The site on SdhE, an FAD assembly factor from Hyphomicrobiales, posed a mixed chemical problem. Its helices displayed hydrophobic side chains among many aspartates and glutamates, so a binder had to cover the greasy patches without stripping water from charges it could not pair.

Target sequence: MDYLLGRFAEQAVDSMNSDEIAVLERLIDMQDPEIELSVYEGYSLGDKDLDTLIVLIREFHNFPGTRQ

Starting minibinder, 82 residues: SAKALLKAIKEIIKAVIKIHKRSLKIKGDEKAFKRFAKNQLSKLRLKLRSSPSLRRLALRFGRRFFKKDPKLFKIFKSIVNQ

In silico complex, binder last:
């Protein structure tokens, strides 16, 4: 999981505003099982900003649910 | 200023990511890790010394990235808090 987060952040951080970085900070504070369920299975984290960030991570890694 | 703070936050995040990437390549070499981490964070020394919030940010990312290697996290934390 840290591998996915690190790869995404490396590419994205320069284009992020302060609000997006705050969302990233919240995401990295979450437990691995929660993040993994959202990234790999598509389950909502119950927060629109976190879910939006997960979509971007899935799109960056070209997961099957983000190919459309 | 807010612009300067945002830039510092991005620099901190990028430095920690570079240190993490290096740790994946040199696994087991704590001296090489320490040297690399020190070099990356030395560019940010004044900002880290002057801002507890930037230190907390660096440690939050470091705790995430080095959670499976407590020795590396201990080294990283020591350098952040110099």
């Amino acid at each position: 999981m840290d591998y996915l987060l690190g790869r995404f952040a490396e590419q994205a951080v320069d284009s992020m505003n302060s609000d997006e970085i705050a969302v990233l900070e919240r995401l990295i504070d979450m437990q691995d099982p929660e993040i993994e369920l959202s990234v790999y299975e598509g389950y909502s984290l119950g927060d629109k900003d976190l879910d939006t960030l997960i979509v971007l991570i899935r799109e960056f890694h070209n997961f099957p649910g983000t190919r459309q | 200023s807010a612009k300067a703070l945002l830039k510092a936050i991005k620099e901190i995040i990028k430095a920690v990511i570079k240190i993490h990437k290096r740790s994946l390549k040199i696994k087991g070499d704590e001296k090489a890790f320490k040297r690399f981490a020190k070099n990356q964070l030395s560019k940010l020394r004044l900002k880290l010394r002057s801002s507890p919030s930037l230190r907390r940010l660096a440690l939050r990312f470091g705790r995430r990235f080095f959670k499976k290697d407590p020795k590396l996290f201990k080294i990283f934390k020591s350098i952040v808090n110099q």

The binder's first helix lay along target residues A9 to I21, with lysines pairing with target E10 and D14. Its third helix and the next loop set two phenylalanines against the target and offered positive charges to target D2, E25, D29 and D32.

All structures and binding outcomes here came from computation rather than measurement. Each candidate was made by swapping residues in the template, the best design up to that point, and was compared with it.

## Candidate 1: I13W

Binder I13, which only grazed target V13 and I21, became tryptophan. Predicted affinity fell sharply. No reliable bound structure emerged, but the large ring may have lacked room between the helices.

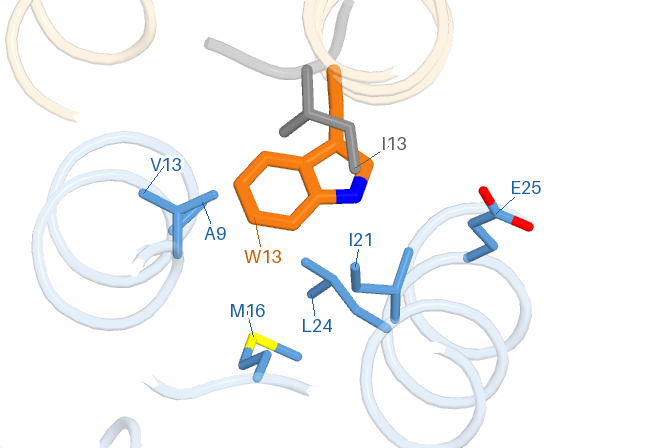
I13W is shown with the old side chain gray, the new one orange, and target residues, including V13 and I21, blue. Dashes in these pictures mark polar contacts in a single prediction; the text goes by what most predictions agree on, which may be fewer bonds.

## Candidate 2: H20K+R64N

Binder H20 brushed target D2, while R64 formed salt bridges with target D2 and D32, rested on I28 and hydrogen-bonded to the M30 backbone. The pair was predicted to weaken binding greatly, and the binder could not be placed with confidence. Losing arginine's charge and reach was a plausible cause, though neither swap was tested alone.

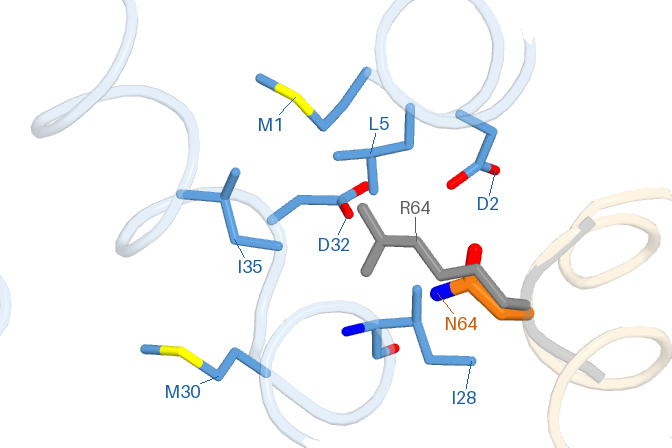
R64N is overlaid on the template's pose near target D2, I28, M30 and D32.

## Candidate 3: I13K+R64K

Lysines replaced binder I13, beside target V13 and I21, and binder R64, the partner of target D2 and D32. Predicted affinity dropped steeply, with no dependable pose. Lysine might have failed to reproduce arginine's spread of hydrogen bonds, or a charge at position 13 might have suited its hydrophobic surroundings poorly.

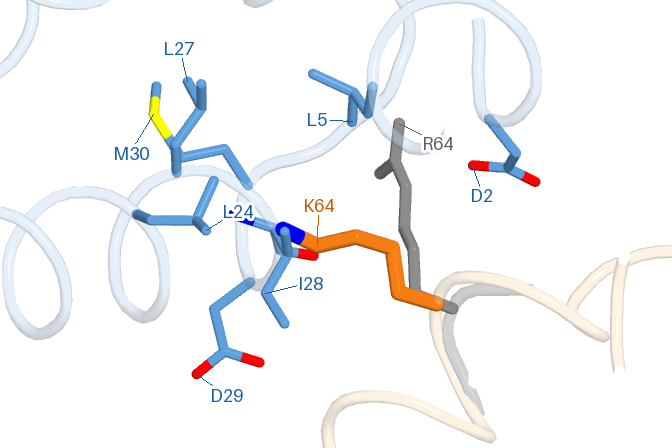
R64K is overlaid on the template's pose near target D2, I28 and M30.

## Candidate 4: I9R+I17V

Binder I9 lay against target I21, and binder I17 against target A9 and E10. Predicted affinity rose, and both swaps entered the template.

The new R9 formed a salt bridge with target E25, and the smaller V17 met target G6 and E10. Binder L6 gained target N17, while K14 lost target V13. The extra charge pair probably suited this acidic surface, though valine's fit may also have mattered.

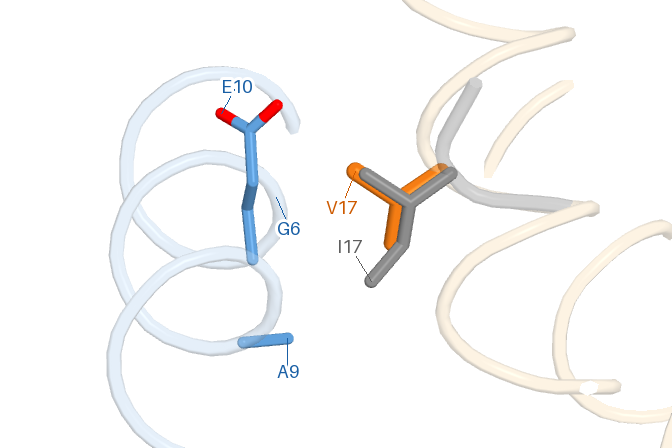
I17V appears beside target G6, A9 and E10.

## Candidate 5: R9Y+K10F

Aromatic rings replaced binder R9, paired with target E25, and K10, which lay across target V13 and D14 and hydrogen-bonded to the backbones of D14 and M16. Binding was predicted to be far weaker. No trustworthy complex was found, perhaps because two positive charges and their polar contacts went at once.

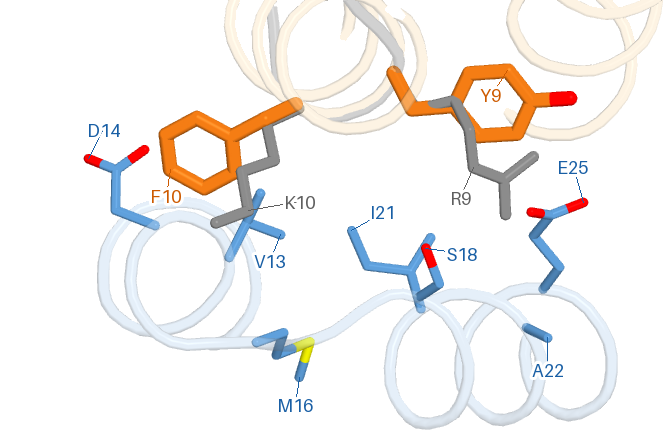
R9Y+K10F is overlaid on the template's pose near target D14, M16 and E25.

## Candidate 6: F61I+F65Y

Binder F61 covered target L24 and I28, and F65 touched target D2 and G6. These swaps brought a large fall in predicted affinity and left the pose uncertain. Isoleucine may have covered the hydrophobic patch less well, or tyrosine's hydroxyl may have been hard to accommodate.

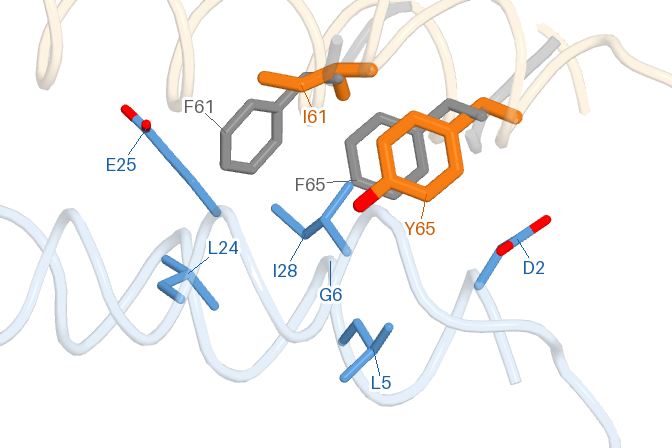
F61I+F65Y is shown with target D2, G6, L24 and I28.

## Candidate 7: L5S+P52A

Neither binder L5, in the first helix, nor P52, in the third, had a steady target contact. The swaps were predicted to strengthen binding and were carried forward.

The new residues also stayed off the target, but binder H20 now rested on target D2 and F65 reached target L5. Alanine generally suits helices better than proline, so an indirect effect was possible, but the contacts did not establish a cause.

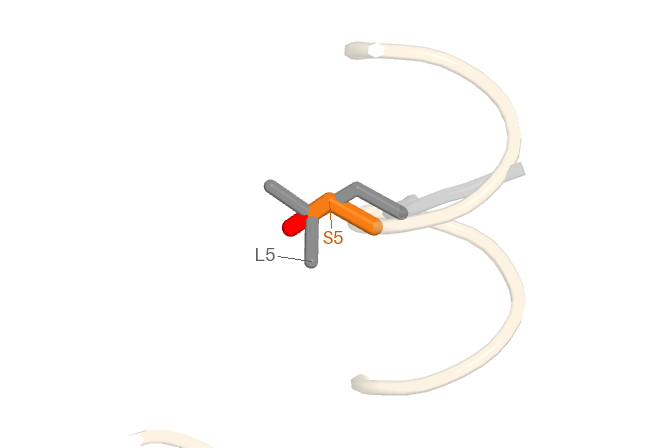
Binder swap L5S is shown with no target residue close enough to draw.

## Candidate 8: K34E

This swap reversed the charge of binder K34, a second-helix residue without a lasting target contact. Predicted affinity held about level, and the template was retained. E34 likewise found no partner, probably explaining the indifference. Elsewhere, binder R64 gained a hydrogen bond to the target I28 backbone and F65 lost target L5.

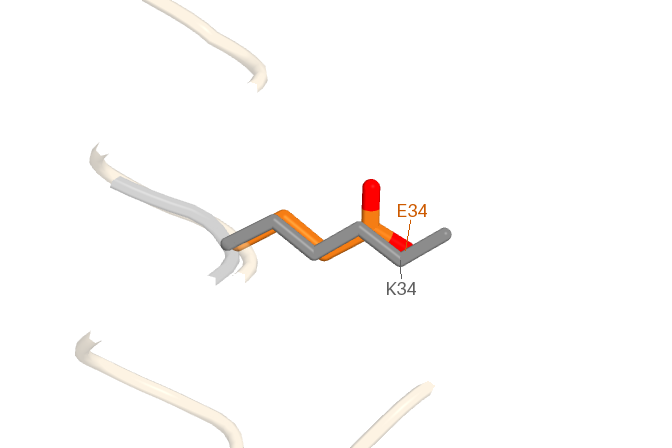
K34E appears with no target residue nearby.

## Candidate 9: L6F+K21Q

Binder L6 touched target N17, S18 and I21. Binder K21 paired with target E10 but also lay against the like-charged target R7. With both replaced, predicted affinity fell.

F6 kept leucine's partners, whereas Q21 gave up the salt bridge and touched only target G6. Binder K10 and V17 added contacts, but F65 lost target D2 and L5. Those losses may have outweighed the relief of repulsion, although the blame could not be assigned to either swap.

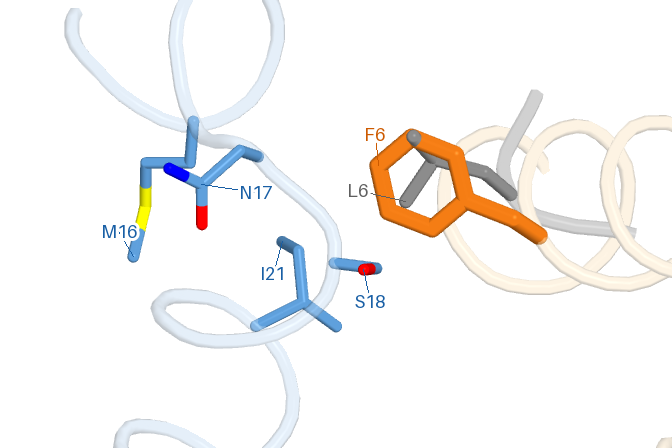
L6F is shown against target N17, S18 and I21.

## Candidate 10: K21L

Binder K21, still between attraction to target E10 and repulsion from target R7, became leucine. Predicted affinity rose, making this the template.

Binder L21 nestled against target Y3, G6 and E10. Binder H20 gained a hydrogen bond to the target D2 backbone, while F65 lost target L5 and G6. Glycine leaves room on a helix surface, and leucine probably filled it well enough to repay the lost salt bridge while also removing the repulsion.

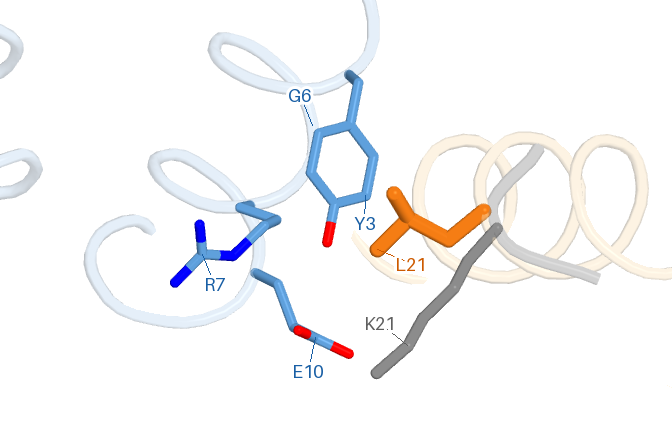
K21L appears among target Y3, G6, R7 and E10.

## Candidate 11: L72H

Histidine replaced binder L72, which sat in the fourth helix without a steady target partner. Predicted binding was essentially unchanged, and the swap was not kept. H72 also stayed outside the interface, and a new contact between binder K10 and target I21 apparently mattered little.

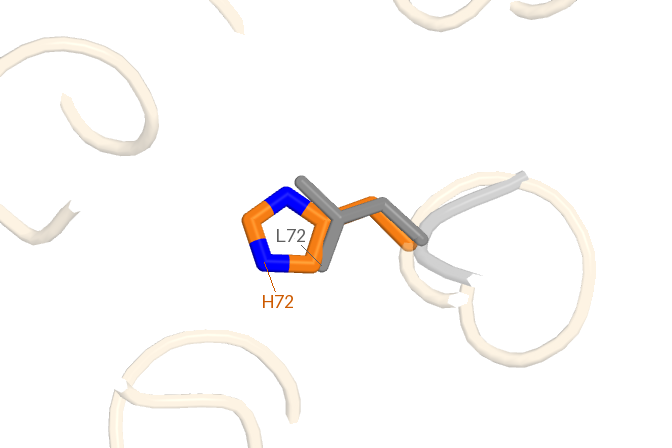
L72H is shown with no target residue in drawing range.

## Candidate 12: K10F

Binder K10, which touched target V13 and bonded to the D14 and M16 backbones, was now swapped alone. Predicted affinity plunged, and no convincing pose remained. Lysine's amino group probably anchored the binder to carbonyls exposed at the end of a target helix, and phenylalanine's ring could donate no such hydrogen bonds.

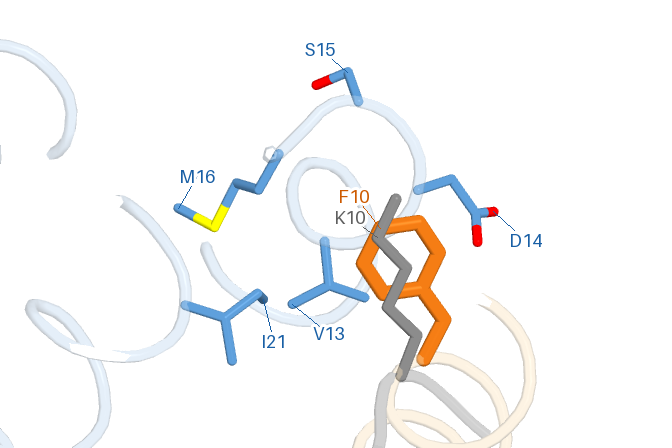
K10F is shown beside target V13, D14 and M16.

## Candidate 13: L21Y

Tyrosine took the place of binder L21, which contacted target Y3, G6 and E10. The swap was predicted to weaken binding severely.

Y21 packed against target Y3, G6 and R7 and hydrogen-bonded to their backbones. However, binder H20 lost its hold on target D2, and V17 lost target E10. The bulky ring seemed to gain its own contacts at its neighbors' expense.

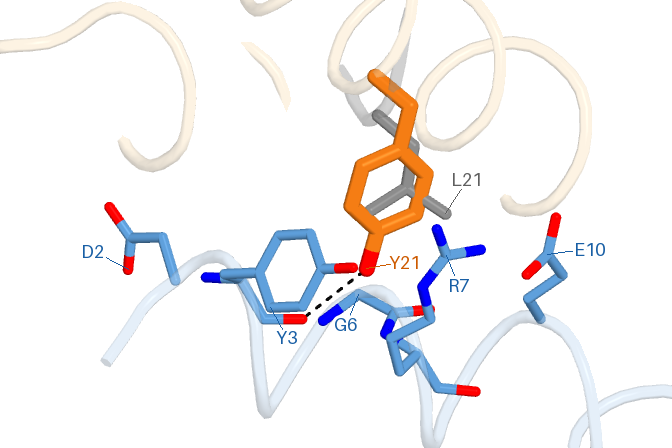
L21Y appears with target D2, Y3, G6, R7 and E10.

## Candidate 14: K10E+R60E

Glutamates replaced binder K10, bonded to the target D14 and M16 backbones, and R60, which paired with target E25 and D29, touched I28 and bonded to the E25 backbone. Predicted affinity fell far below the template's. There was no reliable structure to inspect, but both new negative charges would likely have been repelled by nearby target acids.

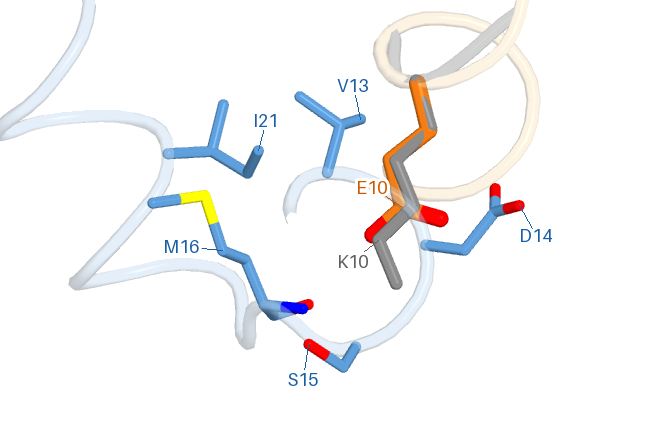
K10E is overlaid on the template's pose near target V13, D14 and M16.

## Candidate 15: K68H+K77S

Binder K68, in a loop, and K77, in the fourth helix, had no persistent target contacts. Predicted affinity scarcely moved, so the template stood. H68 just skimmed target D32, S77 made no steady contact, and binder K10 picked up target I21. These two lysines seemed dispensable, even against an acidic target.

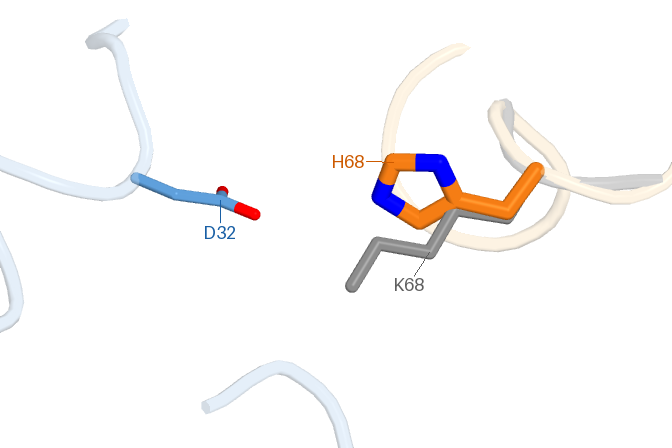
K68H is shown near target D32.

## Candidate 16: H20Y+L46G

Binder H20 rested on target D2 and bonded to its backbone, while L46, in the second helix, had no steady target partner. The prediction for binding stayed about the same, and neither swap was adopted.

Y20 touched target D2 and Y3 and bonded to the Y3 backbone. Binder K10 and F65 gained contacts, while R60 lost its packing against target D29. One backbone bond may simply have replaced another, though the two swaps could also have offset each other.

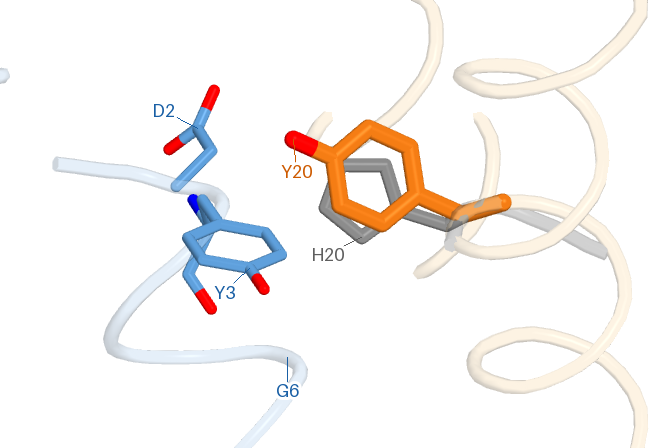
H20Y appears beside target D2, Y3 and G6.

## Candidate 17: L6Y+L57V

Binder L6 lay on target N17, S18 and I21, and L57 on target E25. Together, the swaps were predicted to weaken binding greatly.

Y6 lost target I21, and the shorter V57 hardly reached target E25. Binder K10 gained target I21 and V17 gained target A9, apparently without compensating. Poorer packing at either swapped position could have been responsible.

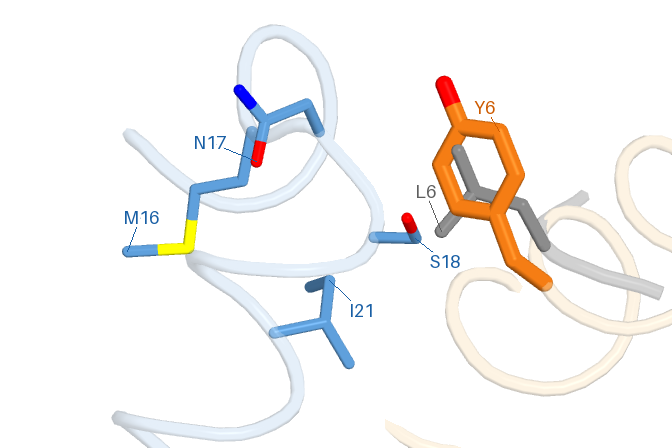
L6Y is shown with target N17, S18 and I21.

## What the predictions favored

The best design was candidate 10, carrying L5S+I9R+I17V+K21L+P52A. Its interface was modelled with confidence, and its predicted affinity was far above the starting design's.

Final sequence: SAKASLKARKEIIKAVVKIHLRSLKIKGDEKAFKRFAKNQLSKLRLKLRSSASLRRLALRFGRRFFKKDPKLFKIFKSIVNQ

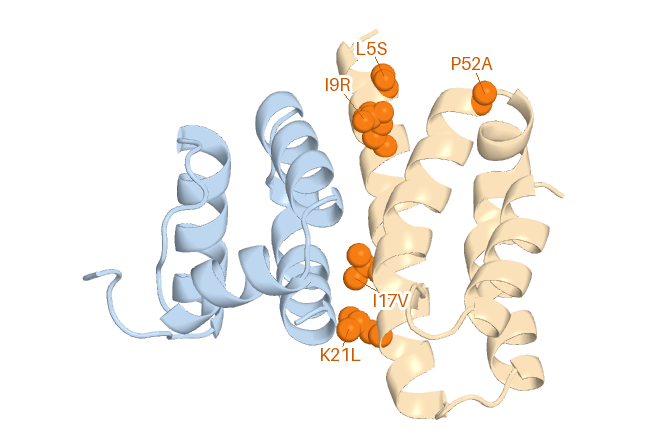
The final complex is shown with the target pale blue, the binder pale orange and the changed side chains as orange spheres.

The predictions favored long, positive side chains with specific partners: binder R9 for target E25, K14 for target D14, R60 for target E25 and D29, and R64 and K67 for target D2 and D32. Binder K10 supplied hydrogen bonds to the target backbone and was the only one of these whose importance a single swap supported.

Among the charges, the models preferred hydrophobic residues of fitting size. Binder L6 and I13 met target I21, V17 and L21 flanked target G6, and binder L24 touched target Y3. Binder L57 lay on target E25, F61 covered target L24 and I28, and the rings of H20 and F65 rested on target D2.

Single swaps argued against tryptophan at binder position 13, phenylalanine at 10 and tyrosine at 21. Paired swaps argued, less conclusively, against acids at 10 and 60, aromatics at 6, and smaller side chains at 57, 61 and 64. Extra hydrogen bonds did not ensure a rise in predicted affinity, so each new contact had to be weighed against what its neighbors lost.